Designing a nanobody against a tapeworm dynein light chain

The target is a dynein light chain from Cyclophyllidea, an order of tapeworms. The sequence used, which may be just one domain of the protein, is: MGDERIINIQTDMTDDRRQDMEQIVADAARTSGLSNIRAIASTVKSECDSRYGGNWHCHVGDFFGSSFPYEANTYFYAEMSNICVLVYKYL

The binder is a nanobody of 119 residues, and its starting sequence is: QVQLAETGGGLVQPGGARTLSCAASESITSFNGMGWYRQAPGKPRELVAEISRDGSTNYGDSLKGRFTISRDNAANTVNLQMNNLAPEDTALYYCNALVPGDPGQAIYWGQGTQVTVSS

The predicted pose of the binder on its target:
């Protein structure tokens, strides 16, 4: 199987939104390629802004710590191959 | 999940006073802070008042002196005393809570309570 699996999900999202986010992230990675982390981040943010409105943020990398204020029920973190994807809404 | 419920809105005469209350579904002593925001039609949501865990307060620029935020840990509420109300204070008033999370801090909002100051 050549598809990318999203693992180690940490989120406060509802189940419906979590399932949406998994699909958004997987589609962004498939379209952009896993090495193009800036394109993945930009695509995920744009799709979230379009679907949910507001100011969404996305960070993609292989190793980082983070601490940030976020709207409740909008935090999503996951791993896919060698990269970590962090999504949340703030402001 | 934290739930916030605002009460105390309604119609008020100019120069009048009103107290808004925000009840939380979890103990507010565990929060990093709570606050009140307001939004008038066609305008962005703006800070009215906020109170930190240590009791420090901060107010919106045009509101100091007329509005007072306070916290009642026993009642599990945060309150906004509004005095000398004017038509410009007409807005939907929202309570929020800054809840420690992993990672960082989750922001919860209430549904809002309408305050209408007659012209």
């Amino acid at each position: 199987m050549g598809d990318e699996r999203i693992i180690n999900i940490q989120t406060d999202m509802t189940d419906d939104r979590r399932q949406d986010m998994e699909q958004i992230v997987a589609d962004a990675a498939r379209t952009s390629g896993l090495s193009n982390i800036r394109a993945i981040a930009s695509t995920v943010k744009s799709e979230c802004d379009s679907r949910y409105g507001g100011n969404w943020h996305c960070h993609v990398g292989d190793f980082f710590g983070s601490s940030f204020p976020y709207e409740a029920n909008t935090y999503f973190y996951a791993e896919m191959s060698n990269i970590c994807v962090l999504v949340y809404k703030y402001l | 999940q934290v739930q916030l419920a605002e009460t105390g809105g309604g119609l008020v005469q100019p120069g009048g006073a009103r107290t808004l209350s925000c009840a939380a579904s979890e103990s507010i002593t565990s929060f990093n802070g709570m606050g009140w925001y307001r939004q008038a039609p066609g305008k962005p949501r703006e800070l009215v008042a906020e109170i930190s865990r240590d009791g420090s307060t901060n107010y919106g620029d045009s509101l100091k002196g007329r509005f007072t935020i306070s916290r009642d840990n026993a009642a599990n509420t945060v309150n906004l005393q509004m005095n000398n109300l004017a038509p410009e204070d007409t807005a939907l008033y929202y309570c929020n809570a800054l809840v420690p999370g992993d990672p960082g801090q989750a922001i919860y909002w209430g549904q809002g309570t309408q305050v209408t100051v007659s012209s």

The site centres on a target strand running from F68 to E71. Around it lie Y90, in another strand, and the loop residues Q10 to D12, S66, S67, A72, N73, Y75 and L91. Both chains are numbered sequentially, with no antibody numbering scheme. All structures and binding effects here are computed predictions, and none is an experimental finding.

The nanobody starts with its CDR3 loop alongside that strand. Its Q105 forms backbone hydrogen bonds with the target's F68 and Y70, and its I107 does so with Y70 and A72. Binder residues P103, A106 and Y108 add packing, while framework residues Q1 and W109 hydrogen-bond to the target's N73 and E71, respectively. Each mutant is made from, and compared with, the best design so far, called the parent.

How would you characterise the impact of G104R on the bound state? It is predicted to be greatly destabilised. The binder's G104, in CDR3, only grazes the target's S67 and F68, and with arginine there the complex can no longer be placed with confidence. Glycine may matter because it takes up little room or because it allows an unusual backbone bend. The parent stays.

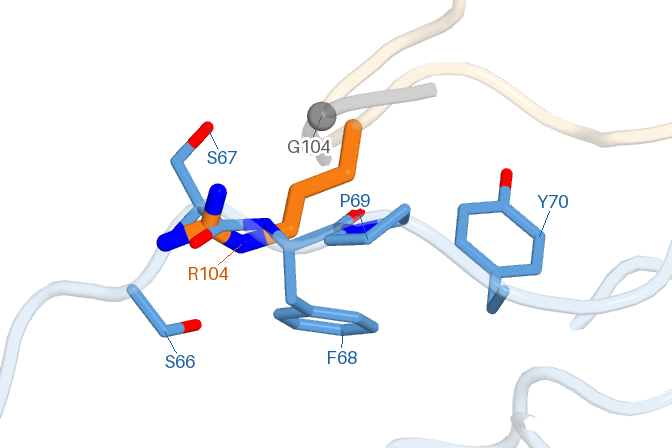
G104R laid onto the parent's pose near target residues S66 to Y70, with the old side chain in gray, the new one in orange and the target's residues in blue. The close-ups each come from a single predicted structure, whose polar contacts are dashed; a bond that most other predictions lack is treated as absent in the text.

Can you tell whether G104T affects how the binder binds? It seems to: predicted binding weakens sharply, again with no reliable pose. Threonine is much smaller than arginine and uncharged, so length and charge are unlikely to be the whole problem. The loop may need glycine itself at this position, and G104 is kept.

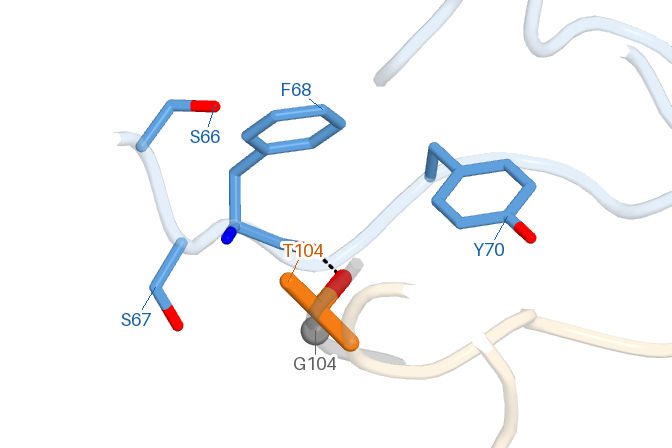
G104T beside target residues S66, S67, F68 and Y70.

What is D102N/Q105F likely to do to binding? It is expected to diminish it. In the parent, D102 just brushes the target's Y75, while Q105 pairs with the strand and rests against P69. The mutant removes a negative charge and swaps a polar side chain for an aromatic ring. Its pose is uncertain, and the loss cannot be assigned to either replacement. Neither is kept.

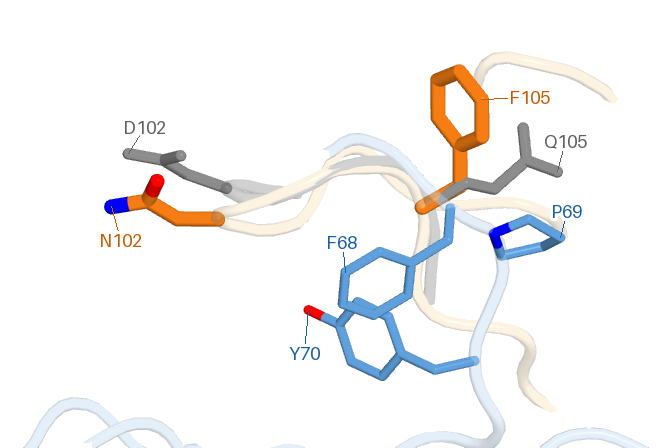
Q105F and D102N, with target residues F68, P69 and Y70.

Is the T29S mutant a stronger or weaker binder than the parent? Neither: it is predicted to be about on par. Position 29 is in the binder's CDR1 and makes no lasting contact with the target as threonine or serine. The binder's P103 gains a backbone hydrogen bond to the target's S67, with no evident benefit. The parent is unchanged.

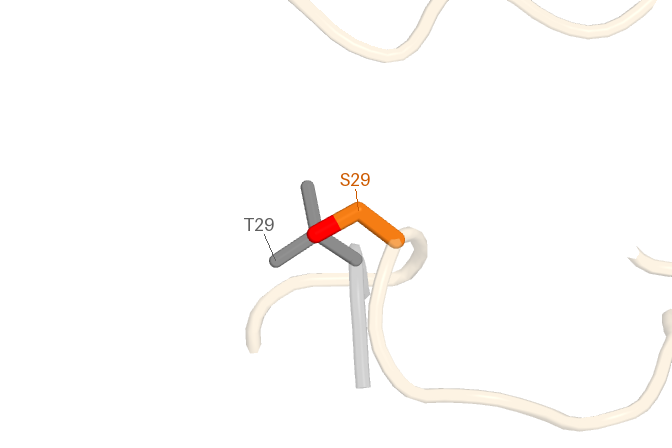
T29S, with no target residue near enough to be drawn.

Would G101S be likely to alter the binder's hold on the target? Yes, the modelled hold tightens greatly. G101, in CDR3, hardly reaches the target's Y70, whereas serine hydrogen-bonds to it. The binder's P103 also gains a backbone hydrogen bond with the target's F68. A small polar side chain plausibly anchors the loop and helps it line up with the strand. This mutant becomes the parent.

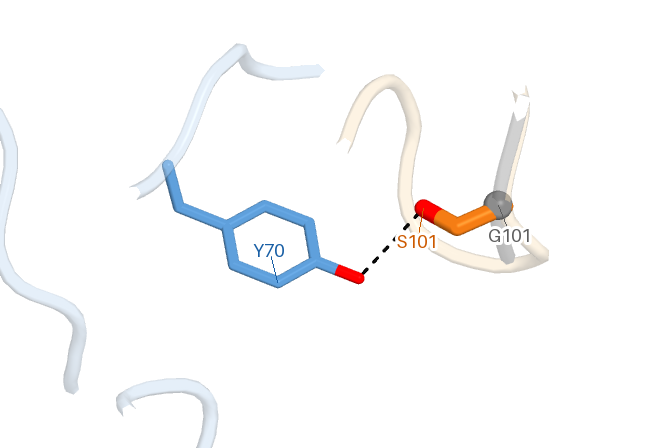
G101S next to the target's Y70.

How does Q105V bear on the bound state? It is predicted to destabilise it. Valine keeps the backbone bonds to the target's F68 and Y70 and packs against P69, a contact that glutamine lacks in the present parent. The contacts therefore do not explain the loss, though the position may prefer a longer, polar side chain. Q105 stays.

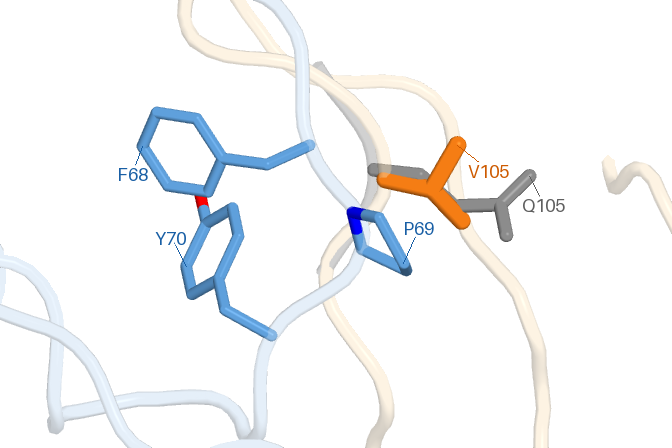
Q105V with target residues F68, P69 and Y70.

Does S101R/Y108L affect binding to the target? It appears to: computed binding is far weaker. Arginine gives up serine's hydrogen bond and only skims the target's Y70. Leucine at 108 lies against the target's A72 as tyrosine does, and the binder's Q105 regains contact with P69. The lost bond is a reasonable suspect, but this mutant cannot separate the two replacements, and both are dropped.

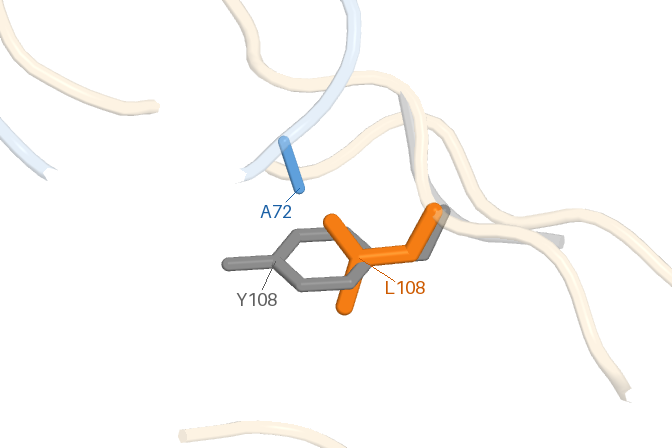
Y108L beside the target's A72.

What is Q105E likely to do to binding? It is predicted to enhance it. Glutamate retains both backbone bonds to the target strand and packs against P69. Valine makes that same contact and fares worse, so the packing alone cannot account for the gain. Because glutamate is close to glutamine in shape, its negative charge may be what helps, although no charged partner is evident. The parent now carries G101S/Q105E.

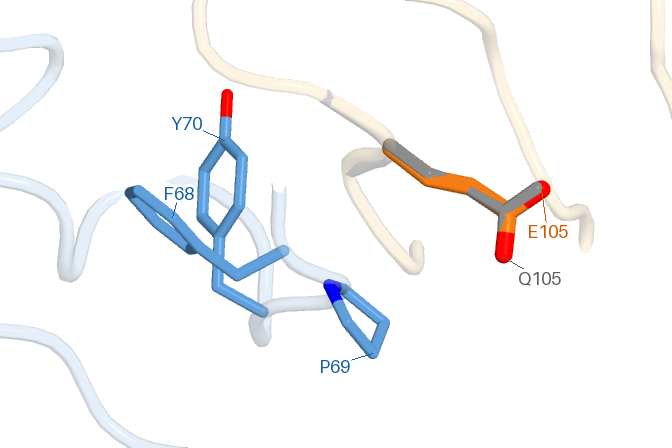
Q105E with target residues F68, P69 and Y70.

Is the I107Y mutant stronger or weaker than the parent? Much weaker, by prediction. I107 packs against the target's Y70 and Y90 and forms backbone bonds with Y70 and A72. Tyrosine preserves all of this and also reaches P69, so no missing contact explains the result. A large ring with a polar tip may fit here less comfortably than an aliphatic side chain. The replacement is not kept.

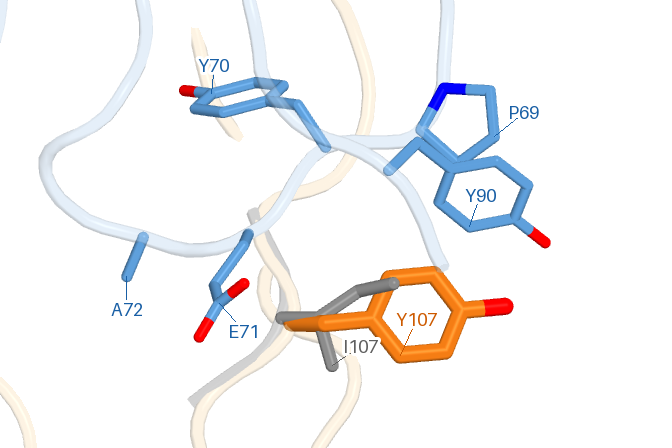
I107Y among target residues P69 to A72 and Y90.

Would P103W/I107L be likely to change the hold on the target? Yes, it is expected to tighten. P103 lies against the target's F68, Y70 and Y75. Tryptophan keeps the latter two and the backbone bond with F68, extends across Q10, T11 and D12, and hydrogen-bonds to Q10. Leucine at 107 keeps its backbone bonds and its contact with the target's Y90 but trades packing on Y70 for E71, and the binder's W109 now meets L91. Tryptophan's broad ring is an appealing explanation, yet the credit belongs to the pair. Both join the parent.

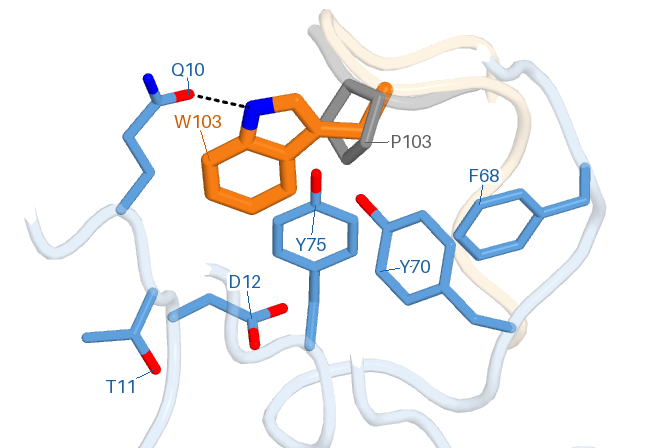
P103W with target residues Q10, T11, D12, F68, Y70 and Y75.

How would you describe the effect of W103L on the bound state? In the prediction it is severely destabilised. Leucine still touches the target's Y70 and Y75, but loses every contact with Q10 to D12, along with the backbone bond to F68. It seems too short to span the two surfaces, and its side chain cannot donate a hydrogen bond as tryptophan's does. W103 is retained.

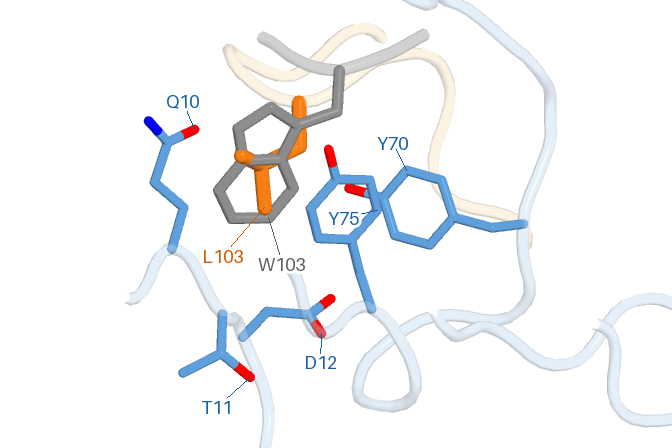
W103L with target residues Q10, T11, D12, Y70 and Y75.

Can you say whether S101R on its own affects binding? It seems to: modelled binding weakens. The hydrogen bond to the target's Y70 gives way to a glancing contact. Elsewhere, the binder's W103 loses its backbone bond with F68, and W109 parts from L91. This supports the idea that serine helps seat the whole loop, with a reach that suits Y70 better than arginine's. S101 remains.

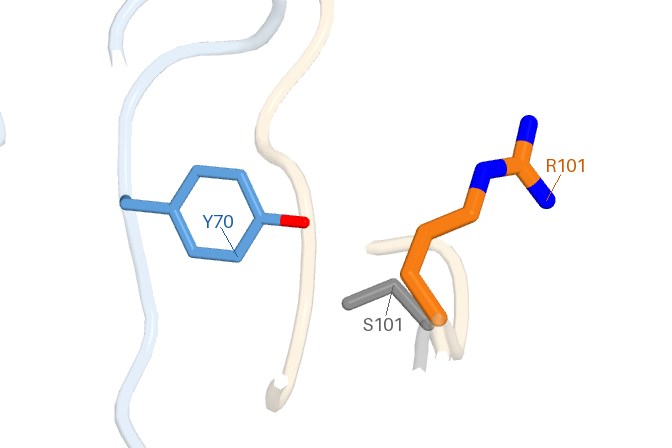
S101R next to the target's Y70.

What is W103M likely to do to binding? The prediction is that it diminishes it, though less severely than leucine. Methionine keeps the backbone bond with the target's F68 and packs against Y70 and Y75, which may explain the milder loss. It too misses Q10 to D12, and the binder's W109 loses contact with L91. Both smaller side chains point to the value of tryptophan's reach, and the parent stands.

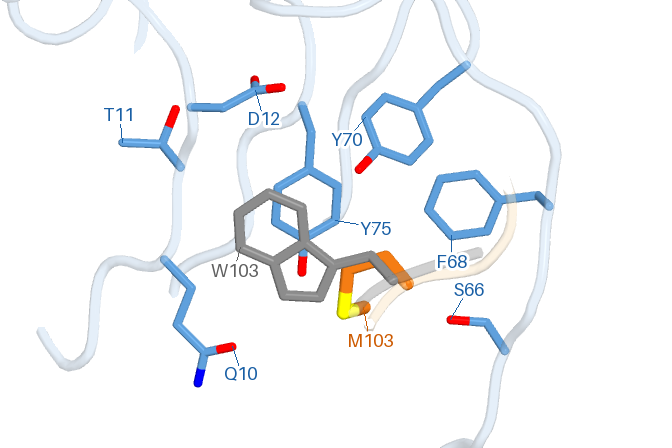
W103M with target residues Q10 to D12, S66, F68, Y70 and Y75.

Does G104I/Y108V make a stronger or weaker binder than the parent? A far weaker one is predicted, with no dependable pose. In the parent, G104 lightly touches the target's S67, F68 and Y70, and Y108 rests on A72. The result resembles the earlier replacements of G104, which makes isoleucine the likelier cause, but valine may contribute. Neither is carried forward.

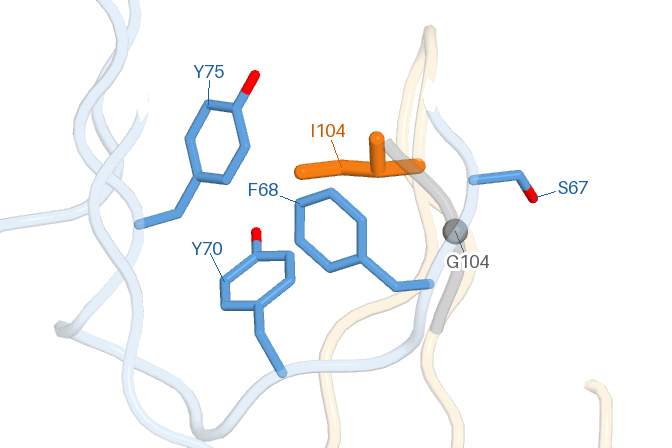
G104I near target residues S67, F68, Y70 and Y75.

Would A106L be likely to alter the binder's hold? Yes, the computed hold loosens greatly. Leucine packs against the target's Y70 and A72 just as alanine does, but its neighbours suffer. The binder's W103 loses its backbone bond with F68, L107 loses its backbone bond with A72, and Y108 comes away from A72. The extra bulk probably wedges the loop off the strand, so A106 stays.

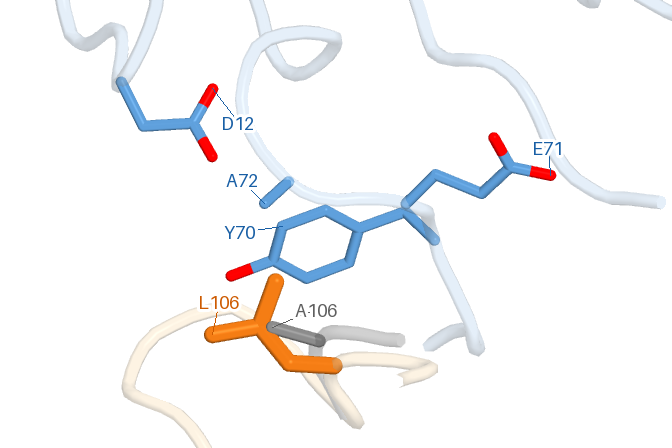
A106L among target residues D12, Y70, E71 and A72.

What impact does L107Y have on the bound state? It is expected to destabilise it. Tyrosine keeps the backbone bonds and the contact with the target's Y90, but packs against P69 and Y70 in place of E71. The binder's W109 loses both its hydrogen bond to E71 and its contact with L91. Tyrosine thus trails both isoleucine and leucine, again suggesting an awkward fit for the ring. L107 is kept.

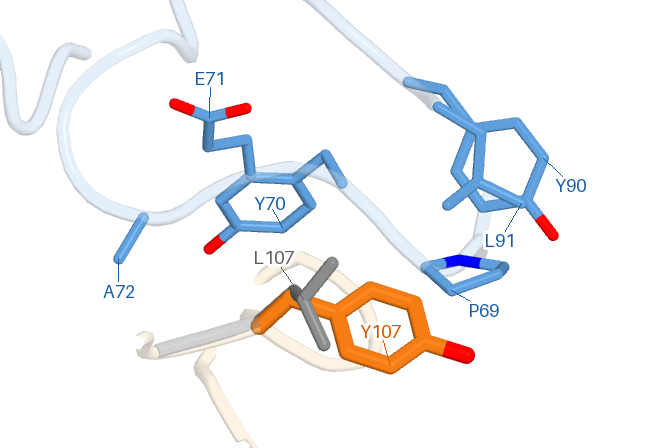
L107Y among target residues P69 to A72, Y90 and L91.

Does L107I/Y108D affect how the binder binds the target? It appears to: predicted binding weakens. Isoleucine keeps the backbone bonds and the contact with the target's Y90, while shifting its packing from E71 back to Y70. Aspartate scarcely reaches A72, and the binder's W109 loses L91. A short, charged side chain is probably a poor cover for the target's alanine, but either replacement could be responsible. The parent stays.

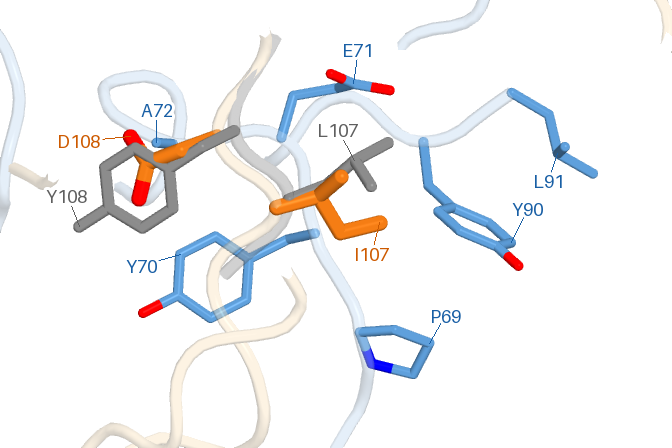
L107I and Y108D with target residues P69 to A72, Y90 and L91.

The best design overall is G101S/P103W/Q105E/I107L, which has a confidently modelled interface and is predicted to bind far better than the starting nanobody. Its sequence is: QVQLAETGGGLVQPGGARTLSCAASESITSFNGMGWYRQAPGKPRELVAEISRDGSTNYGDSLKGRFTISRDNAANTVNLQMNNLAPEDTALYYCNALVPSDWGEALYWGQGTQVTVSS

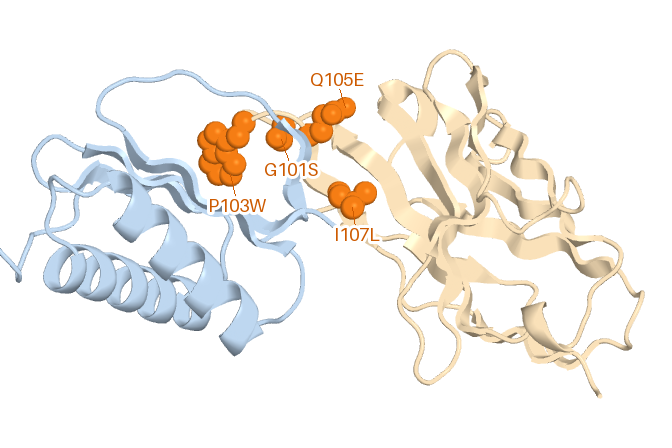
The whole final complex, with the target in pale blue, the binder in pale orange and the side chains that differ from the start as orange spheres.

For this target, the predictions favor a CDR3 that lies close along the strand, with backbone hydrogen bonds from binder positions 103, 105 and 107 to the target's F68, Y70 and A72. On the binder, they favor serine at 101 to bond with Y70, tryptophan at 103 to bridge from Y70 and Y75 to the loop at Q10 to D12, and glutamate at 105 beside P69. Position 107 does best with an aliphatic side chain against the target's Y90, leucine in the best design. The binder's Y108 and W109 complete the interface at A72, E71 and L91, although Y108 is never replaced on its own.

The predictions also favor leaving the binder's G104 and A106 small. They weigh against arginine at 101, leucine or methionine at 103, valine at 105 and tyrosine at 107. Added bulk looks useful where it reaches new target surface, and costly where it disturbs the pairing of loop and strand.